# Notes on a nanobody interface: designing against a DUF2922 domain

The target is a DUF2922 domain-containing protein from Lactobacillaceae, and the binder is a nanobody (VHH), numbered sequentially along its chain.

Target sequence: MAKKVLKLVFKNAKEKSKMITIADPKEGLSKEVVQESMTKIAATKAFTKDEVVLYDSVDSAKYYTTQADEIFDNEAE

Starting binder sequence: QVQLVESGGGLVQAGGTLKLSCAASGSTSSIILMAWYRQAPGKQRELVASIFQDGETSYADSVKGRFTISKDNAENTLYLRMNSLKPEDTAVYYCKAFSLLRRGAVEYWGQGTQVTVSS

In silico complex, binder last:
Amino acid sequence: MAKKVLKLVFKNAKEKSKMITIADPKEGLSKEVVQESMTKIAATKAFTKDEVVLYDSVDSAKYYTTQADEIFDNEAE
Amino acid sequence: QVQLVESGGGLVQAGGTLKLSCAASGSTSSIILMAWYRQAPGKQRELVASIFQDGETSYADSVKGRFTISKDNAENTLYLRMNSLKPEDTAVYYCKAFSLLRRGAVEYWGQGTQVTVSS
């Protein structure tokens, strides 16, 4: 079965990547909707650690899909 | 449509502990972020703590080390455990859910629960 996650990638205030992984995301999310949502998260500027804003700017978003096709399973009895 | 119901507020002495709960119901599978906000009289509502669906948390500087946000995914309930409470923590505490839908991002808010810390 295929498993899909949505990975939202931000840059922190020191230009380092910060990722949020969303399990079981809605299918068919458009670029515009995802980008607008990430922009709202980044605009908060209140998510900090050690005085560095964690989600400072929007970088990228992608779906990851993983599929395992069984050839055999000796334990399937 | 998501409904949020807060509970657990009340009157407590300084140095005390409270645990707030926020029960979420409805279309909860689209929630990607939940958070606690608070609003003291005459002040703007401010972010207290947040938790993303993957478990990542963040806290306002004023509550770090004293407050803990957590979520029970099986019961769709968000918690805020507040230790070492101070009079300046007195506020109405609100639960927020941020959902990512095909038509856009939607924010849902609870009705709020009052927390009063006496000296």
């Amino acid at each position: 079965m295929a498993k899909k996650v949505l990975k939202l990638v931000f840059k922190n205030a020191k230009e380092k990547s910060k990722m949020i992984t969303i399990a079981d995301p809605k299918e068919g999310l458009s670029k515009e909707v995802v980008q607008e949502s990430m922009t709202k998260i980044a605009a908060t500027k209140a998510f900090t650690k050690d005085e560095v804003v964690l989600y400072d700017s929007v970088d990228s978003a992608k779906y990851y899909t993983t599929q395992a096709d069984e050839i055999f399973d000796n334990e399937a009895e | 449509q998501v409904q949020l119901v807060e509970s657990g507020g009340g009157l407590v002495q300084a140095g005390g502990t409270l645990k707030l709960s926020c029960a979420a119901s409805g279309s909860t599978s689209s929630i990607i972020l939940m958070a606690w906000y608070r609003q003291a009289p005459g002040k703007q509502r401010e972010l207290v703590a947040s938790i993303f669906q993957d478990g990542e948390t963040s806290y306002a500087d004023s509550v770090k080390g004293r407050f803990t946000i957590s979520k029970d995914n099986a019961e769709n309930t968000l918690y805020l455990r507040m230790n070492s409470l101070k009079p300046e923590d007195t506020a109405v505490y609100y639960c927020k859910a941020f959902s990512l839908l095909r038509r856009g991002a939607v924010e849902y808010w609870g009705q709020g629960t009052q927390v009063t810390v006496s000296s």

Every structure and every binding outcome described here came out of a model; none was measured.

## CDR1 and CDR2 against the target's strands

The first candidate carried F52L, in the binder's CDR2. Incorporating this mutation was predicted not to alter affinity appreciably, so the starting design stayed the incumbent. F52 had lain against the target's I20, I41 and Y55. The smaller L52 kept I20 and Y55 but lost I41. Nearby, binder E56 gained a hydrogen bond to Y55, while S58 lost one to the backbone of T48. These mixed gains and losses may have roughly cancelled.

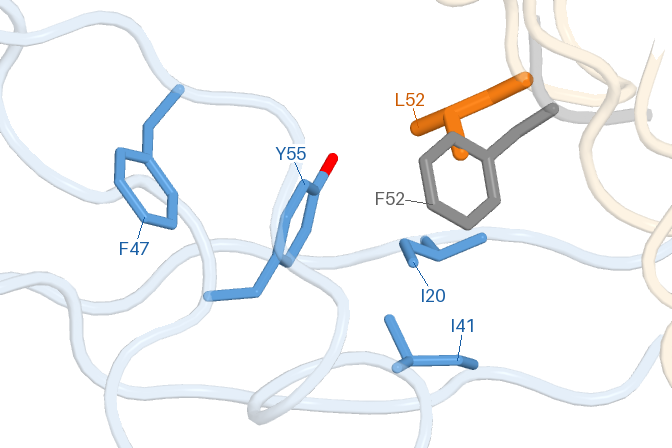
Close-up of F52L, with the old side chain in gray, the new one in orange and target residues I20, I41, F47 and Y55 in blue. These views use one predicted model apiece and draw its polar contacts as dashes; only those that persist from model to model count as bonds in the text.

The next candidate carried I32K, in CDR1. The binder with I32K was predicted to underperform the incumbent by a wide margin, and it was dropped. I32 had rested against I22 on a target strand, one hydrophobic side chain against another. With lysine there, the model could not settle on a reliable placement. A likely reason is that a charged side chain is a poor partner for I22.

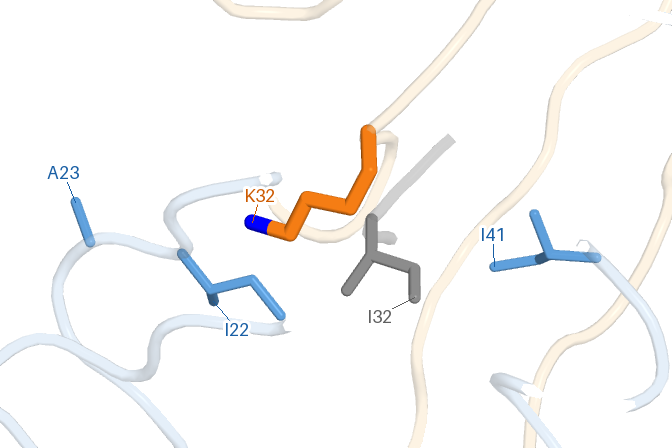
Close-up of I32K, with target residues I22, A23 and I41.

## CDR3 against the target's helices

The next candidate combined D54N/F98L/L101F, one mutation in CDR2 and two in CDR3. Predicted change in binding: an increase, plain in size. It became the new incumbent. D54 had touched I20 and hydrogen-bonded to the backbone of T21; N54 kept only slight contact with both. F98 had covered S37, K40 and I41 on the target's helices, whereas L98 met I41 alone. Position 101 stayed at the margin, near L29 and V33. Elsewhere, the backbone of binder A105 gained a hydrogen bond to E36, and K64 gained one to T48. Those new bonds may have helped, but the three mutations came together and none can be credited separately.

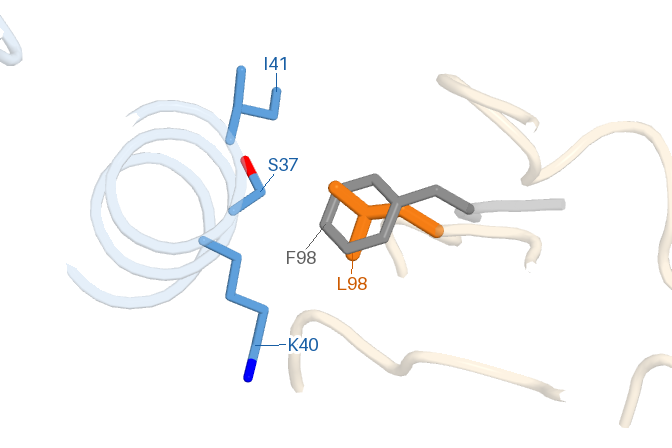
Close-up of F98L, with target residues S37, K40 and I41.

E107F followed, late in CDR3. If we introduced E107F here, what the model led us to expect was steady binding, and the incumbent was kept. E107 had lain along K40 of the target, and so did F107. The backbone of A105 gained a hydrogen bond to K40, but S58 lost its contact with F47 and K64 its hydrogen bond to T48. With position 107 still meeting the same single residue, the swap plausibly had little to add.

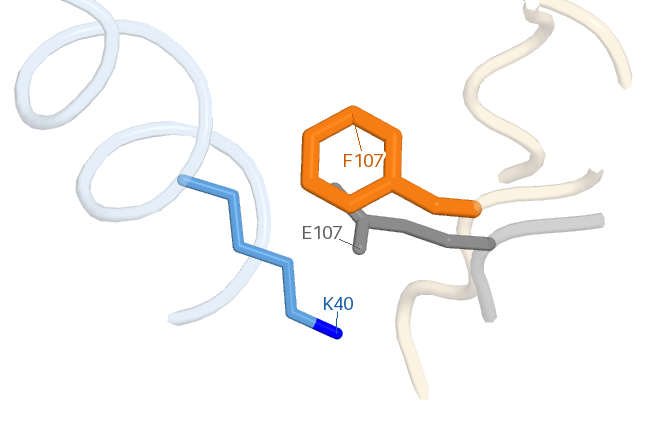
Close-up of E107F, with target residue K40.

The next candidate combined N54D/L100W/R102H, the first of which restored the original aspartate. Incorporating the three was predicted to reduce affinity severely, and they were not kept. L100 had sat against L29 and V33. W100 reached a much wider set, L6, L8, I22, L29, V34 and S37, but the whole binder shifted. D54 had no lasting contact, and H102 lost the hydrogen bond R102 had made to the backbone of E27. Binder S50 also came away from F47, and Q53 from I22 and the backbone of A23. The bulk of tryptophan may have forced the shift, though this combination cannot prove it.

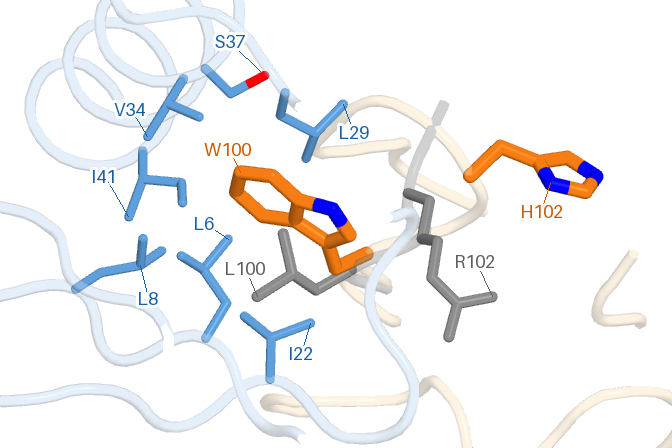
Close-up of L100W and R102H, the old binder laid onto the new pose, with target residues L6, L8, I22, L29, V34, S37 and I41.

## CDR2 and CDR1 around F47

F52L was then tried again, this time on the incumbent carrying N54, L98 and F101. The binder with F52L was now predicted to outbind the incumbent by a wide margin, and it took over. F52 had touched I20, I41 and Y55; L52 touched I20, F47 and Y55. Binder L33 and E56 also gained contact with F47, which offset the loss of L47's contacts there and of E56's salt bridge with K18. The smaller side chain perhaps let the surrounding residues close around F47. The same mutation had been neutral in the starting design, so its value appears to depend on its neighbours.

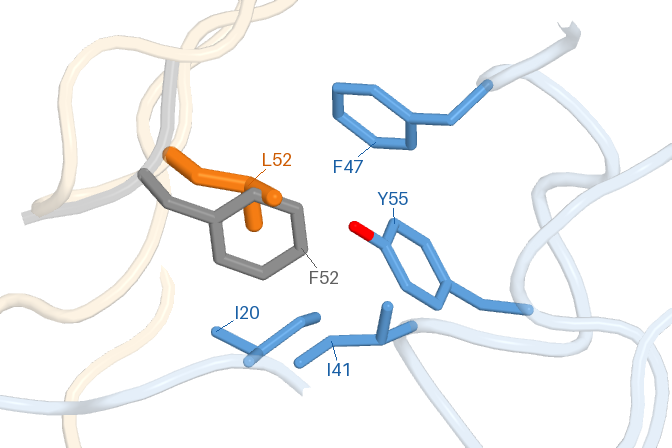
Close-up of F52L, with target residues I20, I41, F47 and Y55.

The next candidate combined I32Q/S50W/Q53I across CDR1 and CDR2. Predicted change in binding: a large decrease. The incumbent stood. In it, I32 met I22, S50 lay lightly near A46 and F47, and Q53 hydrogen-bonded to the backbone of A23. With the replacements, no trustworthy arrangement emerged. Q32 is polar where I22 offers a hydrophobic surface, W50 is far larger than serine, and I53 cannot make a side-chain hydrogen bond. Any of these could have contributed.

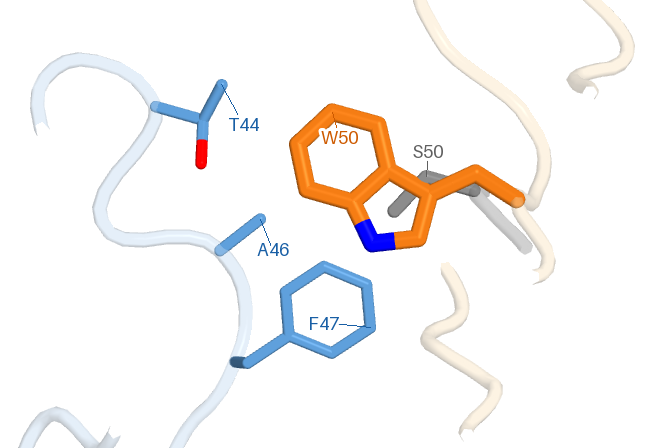
Close-up of S50W, with target residues T44, A46 and F47.

L33W/S58T/G104L came next, touching all three binding loops. If we introduced this trio, the model led us to expect far looser binding, and it was set aside. L33 had met F47, S58 had met A46 and F47, and G104 had passed close to V33 and E36. The prediction gave no dependable position for any replacement. All three side chains are larger than the originals, so crowding is a reasonable suspicion, but no single culprit can be named.

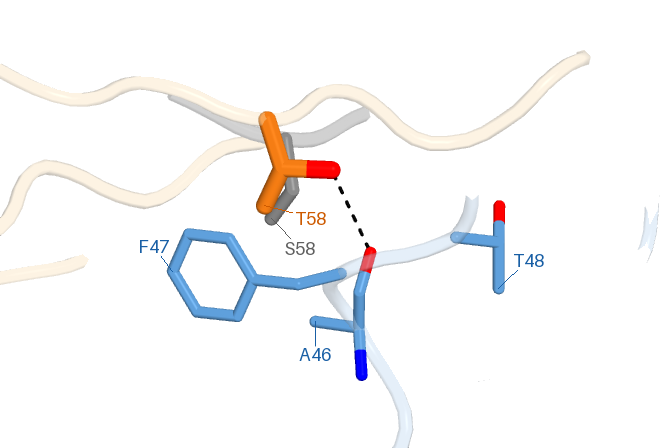
Close-up of S58T, with target residues A46, F47 and T48.

## The tip of CDR3

The next candidate carried R102E alone. Incorporating R102E was predicted to reduce affinity, and the incumbent was kept. R102 had made light contact with a group of target residues: K26, E27, G28, L29 and V33. E102 met only K26. That contact pairs opposite charges, but the model showed no salt bridge, and the negative charge of E27 nearby may have made glutamate unwelcome.

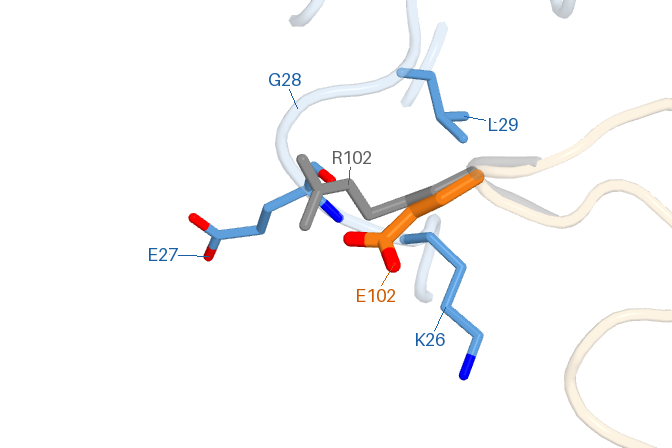
Close-up of R102E, with target residues K26, E27, G28 and L29.

One position along, R103S was tried. The binder with R103S was predicted to match the incumbent, which was left unchanged. Both arginine and serine had only marginal contact with V33. A side chain that does so little at the interface can probably be shortened, and its charge removed, at little cost.

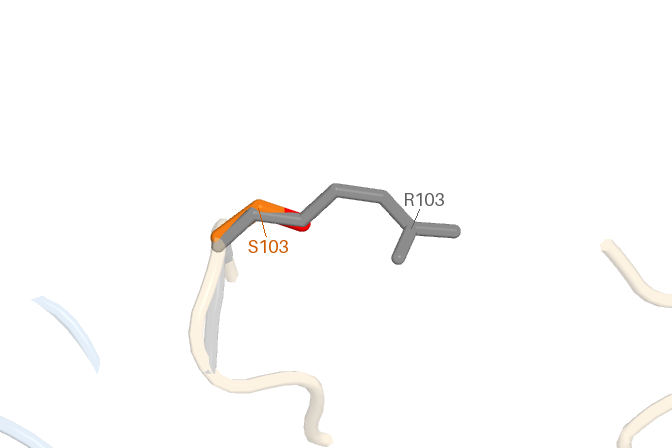
Close-up of R103S, with no target residue close enough to be drawn.

L100W was then tested by itself. Predicted change in binding: a large decrease, so L100 remained. L100 had met L29 and V33; W100 spread over L6, L8, I22, S37 and I41, and the binder again moved. L52 lost I20, and Q53 lost both its contact with A23 and its hydrogen bond to that residue's backbone. Here the mutation stood alone, so the predicted harm belongs to it in this background. Tryptophan's size probably displaced contacts worth more than those it gained.

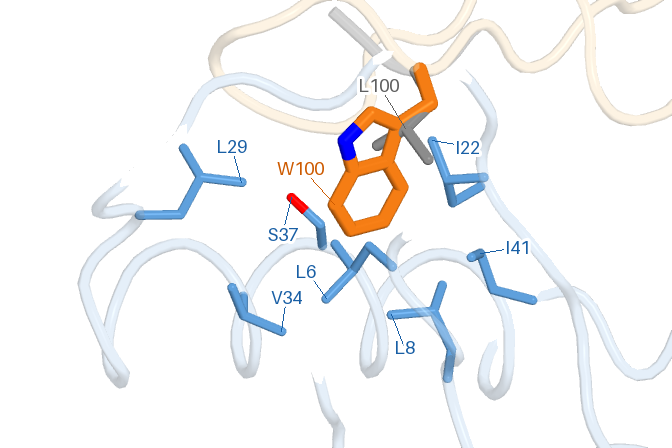
Close-up of L100W, the old binder laid onto the new pose, with target residues L6, L8, I22, L29, V34, S37 and I41.

## Position 52 in CDR2

L52I exchanged one hydrophobic side chain for another of equal size. If we introduced it, the model led us to expect looser binding, and L52 was retained. Both leucine and isoleucine touched I20, F47 and Y55, with no other change recorded. The contacts do not explain this result; the different branching of isoleucine is only a possibility.

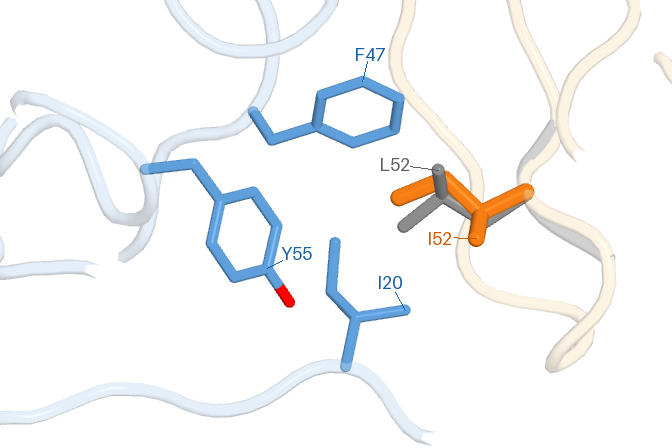
Close-up of L52I, with target residues I20, F47 and Y55.

L52T went further, to a smaller and more polar residue. Incorporating L52T was predicted to reduce affinity severely, and it was rejected. T52 held on to I20 but lost F47 and Y55. Binder E56 also lost its contacts with both, including a hydrogen bond to Y55. L47 regained A46 and F47, which evidently did not compensate in the model. Threonine probably offered too little hydrophobic surface.

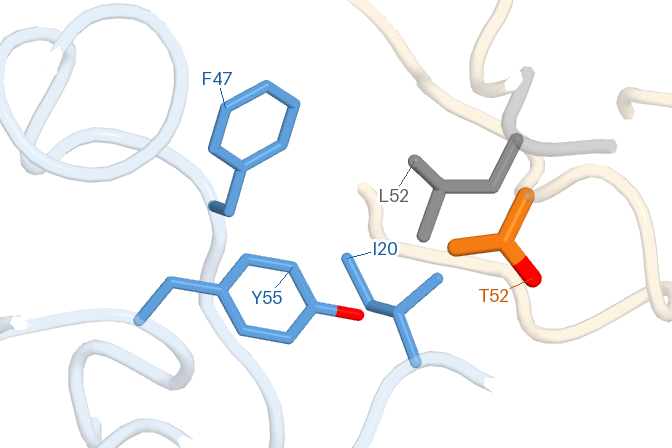
Close-up of L52T, with target residues I20, F47 and Y55.

## The end of CDR3

E107F returned, now on the incumbent with L52. The binder with E107F was predicted to outbind the incumbent plainly, and it became the new one. E107 had touched only K40, whereas F107 covered K40 and T44 on the target's helix. Binder L33 gained I41, L47 gained A46, and S50 gained a hydrogen bond to the backbone of A46. Some contacts were lost, among them E56 with F47. The broader reach of the aromatic ring is a plausible source of the gain, which had not appeared when F107 met K40 alone.

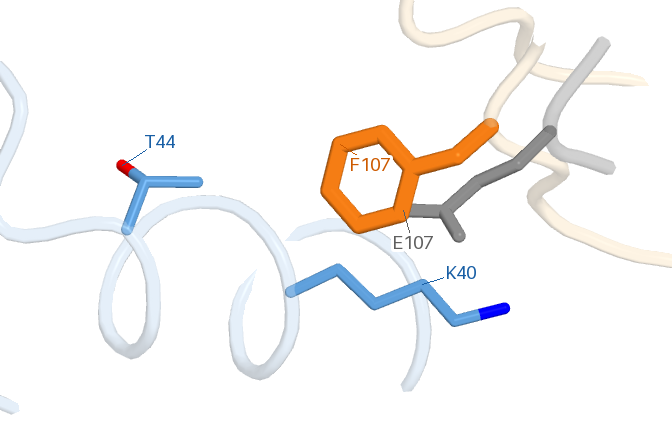
Close-up of E107F, with target residues K40 and T44.

## The serines of CDR2 and their neighbours

The next candidate combined S50W/E56V/G104I. Predicted change in binding: a large decrease, and the incumbent was kept. S50 had hydrogen-bonded to the backbone of A46 and touched F47, E56 had hydrogen-bonded to Y55, and G104 had skirted V33 and E36. None of the replacements found a credible place. Valine cannot replace glutamate's hydrogen bond, and the other two side chains add bulk, but their shares cannot be separated.

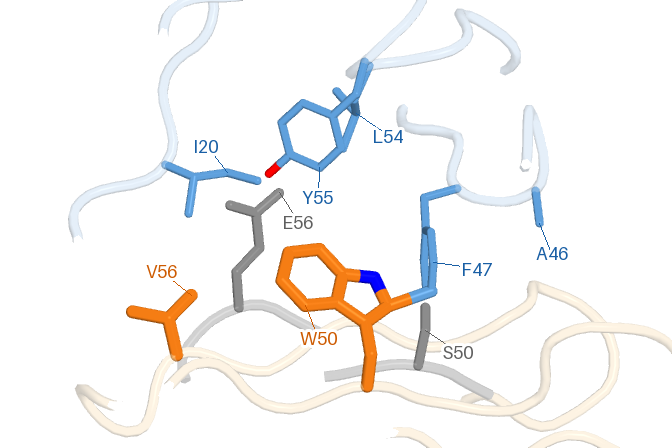
Close-up of S50W and E56V, with target residues I20, A46, F47, L54 and Y55.

S50Y/S58F/G104Y followed. If we introduced these, the model led us to expect far looser binding, and they were discarded. S58 had hydrogen-bonded to the backbone of A46 and T48 while touching F47, beside S50's similar contacts. With three aromatic rings instead, the modelled complex lost its definition. Crowding is the likeliest reading, again for the group as a whole.

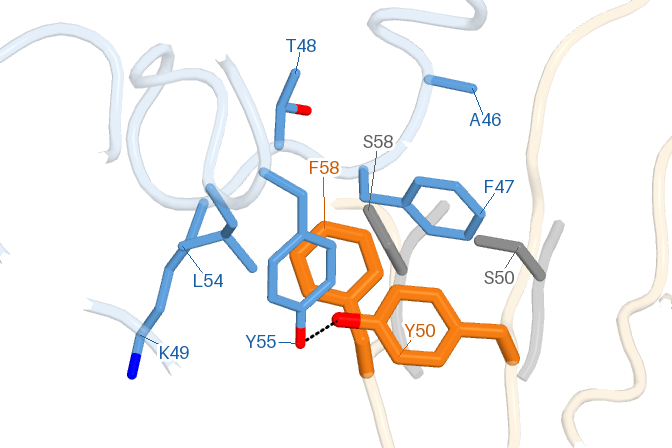
Close-up of S58F and S50Y, with target residues A46, F47, T48, K49, L54 and Y55.

L33I/S50D/S58D tried charge instead of bulk. Incorporating these three was predicted to reduce affinity severely, and the incumbent stood. D50 and D58 each formed a salt bridge with K45 and still touched F47, but the serines' hydrogen bonds to the target backbone were gone. I33 met K45 rather than I41 and F47, L52 lost F47 and Y55, and the binder shifted. The new charge pairs apparently did not repay those losses.

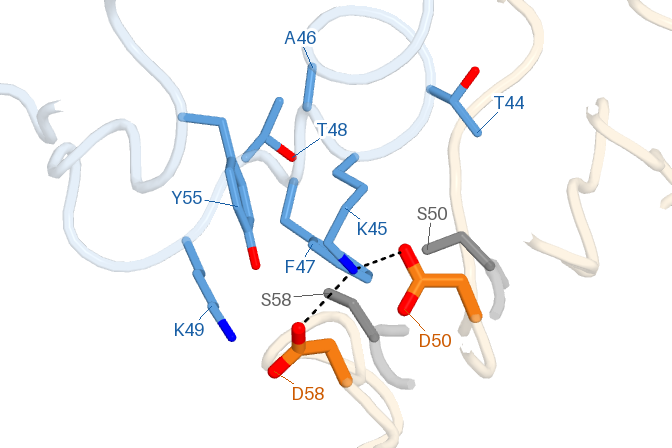
Close-up of S58D and S50D, with target residues T44, K45, A46, F47, T48, K49 and Y55.

## The assembled interface

The best design overall was the one carrying F52L/D54N/F98L/L101F/E107F, predicted to bind far better than the starting binder.

Final binder sequence: QVQLVESGGGLVQAGGTLKLSCAASGSTSSIILMAWYRQAPGKQRELVASILQNGETSYADSVKGRFTISKDNAENTLYLRMNSLKPEDTAVYYCKALSLFRRGAVFYWGQGTQVTVSS

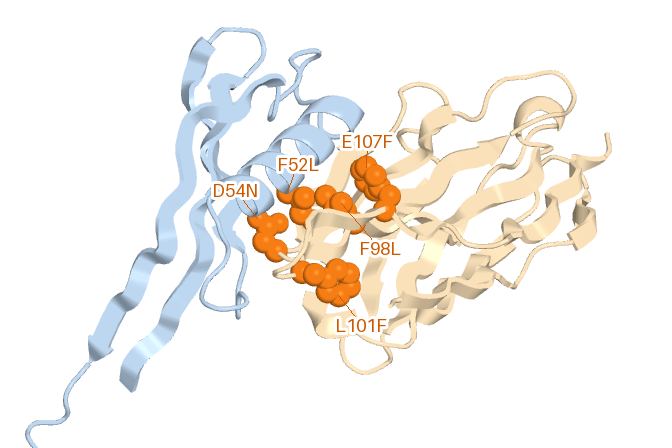
The whole final complex, with the target in pale blue, the binder in pale orange and the side chains that differ from the start as orange spheres.

## What this target wants from a binder

The predictions favor a compact hydrophobic core. Leucine at 52 suits I20, F47 and Y55: isoleucine was worse and threonine much worse, while phenylalanine lost out only once the surroundings had changed. Isoleucine at 32 suits I22; lysine failed there alone, and glutamine failed in company. Leucine at 100 should stay, since tryptophan shifted the binder both times. Leucine at 33 also looks worth keeping, though its replacements were never tested singly.

Around that core, the predictions favor small polar side chains at 50 and 58, where serine can reach the target's backbone near A46 and T48. Large or acidic replacements there accompanied severe predicted losses, but always in combinations. The same doubt covers glycine at 104, glutamine at 53, glutamate at 56 and the gains that arrived with N54, L98 and F101.

On the CDR3 side, an aromatic residue at 107 is favored when it can cover both K40 and T44. Arginine at 102 is preferred to glutamate near E27, while 103 appears tolerant of change. Above all, the predictions advise against trading the settled fit for sheer size or extra charge: more contacts, or new salt bridges, did not ensure tighter predicted binding.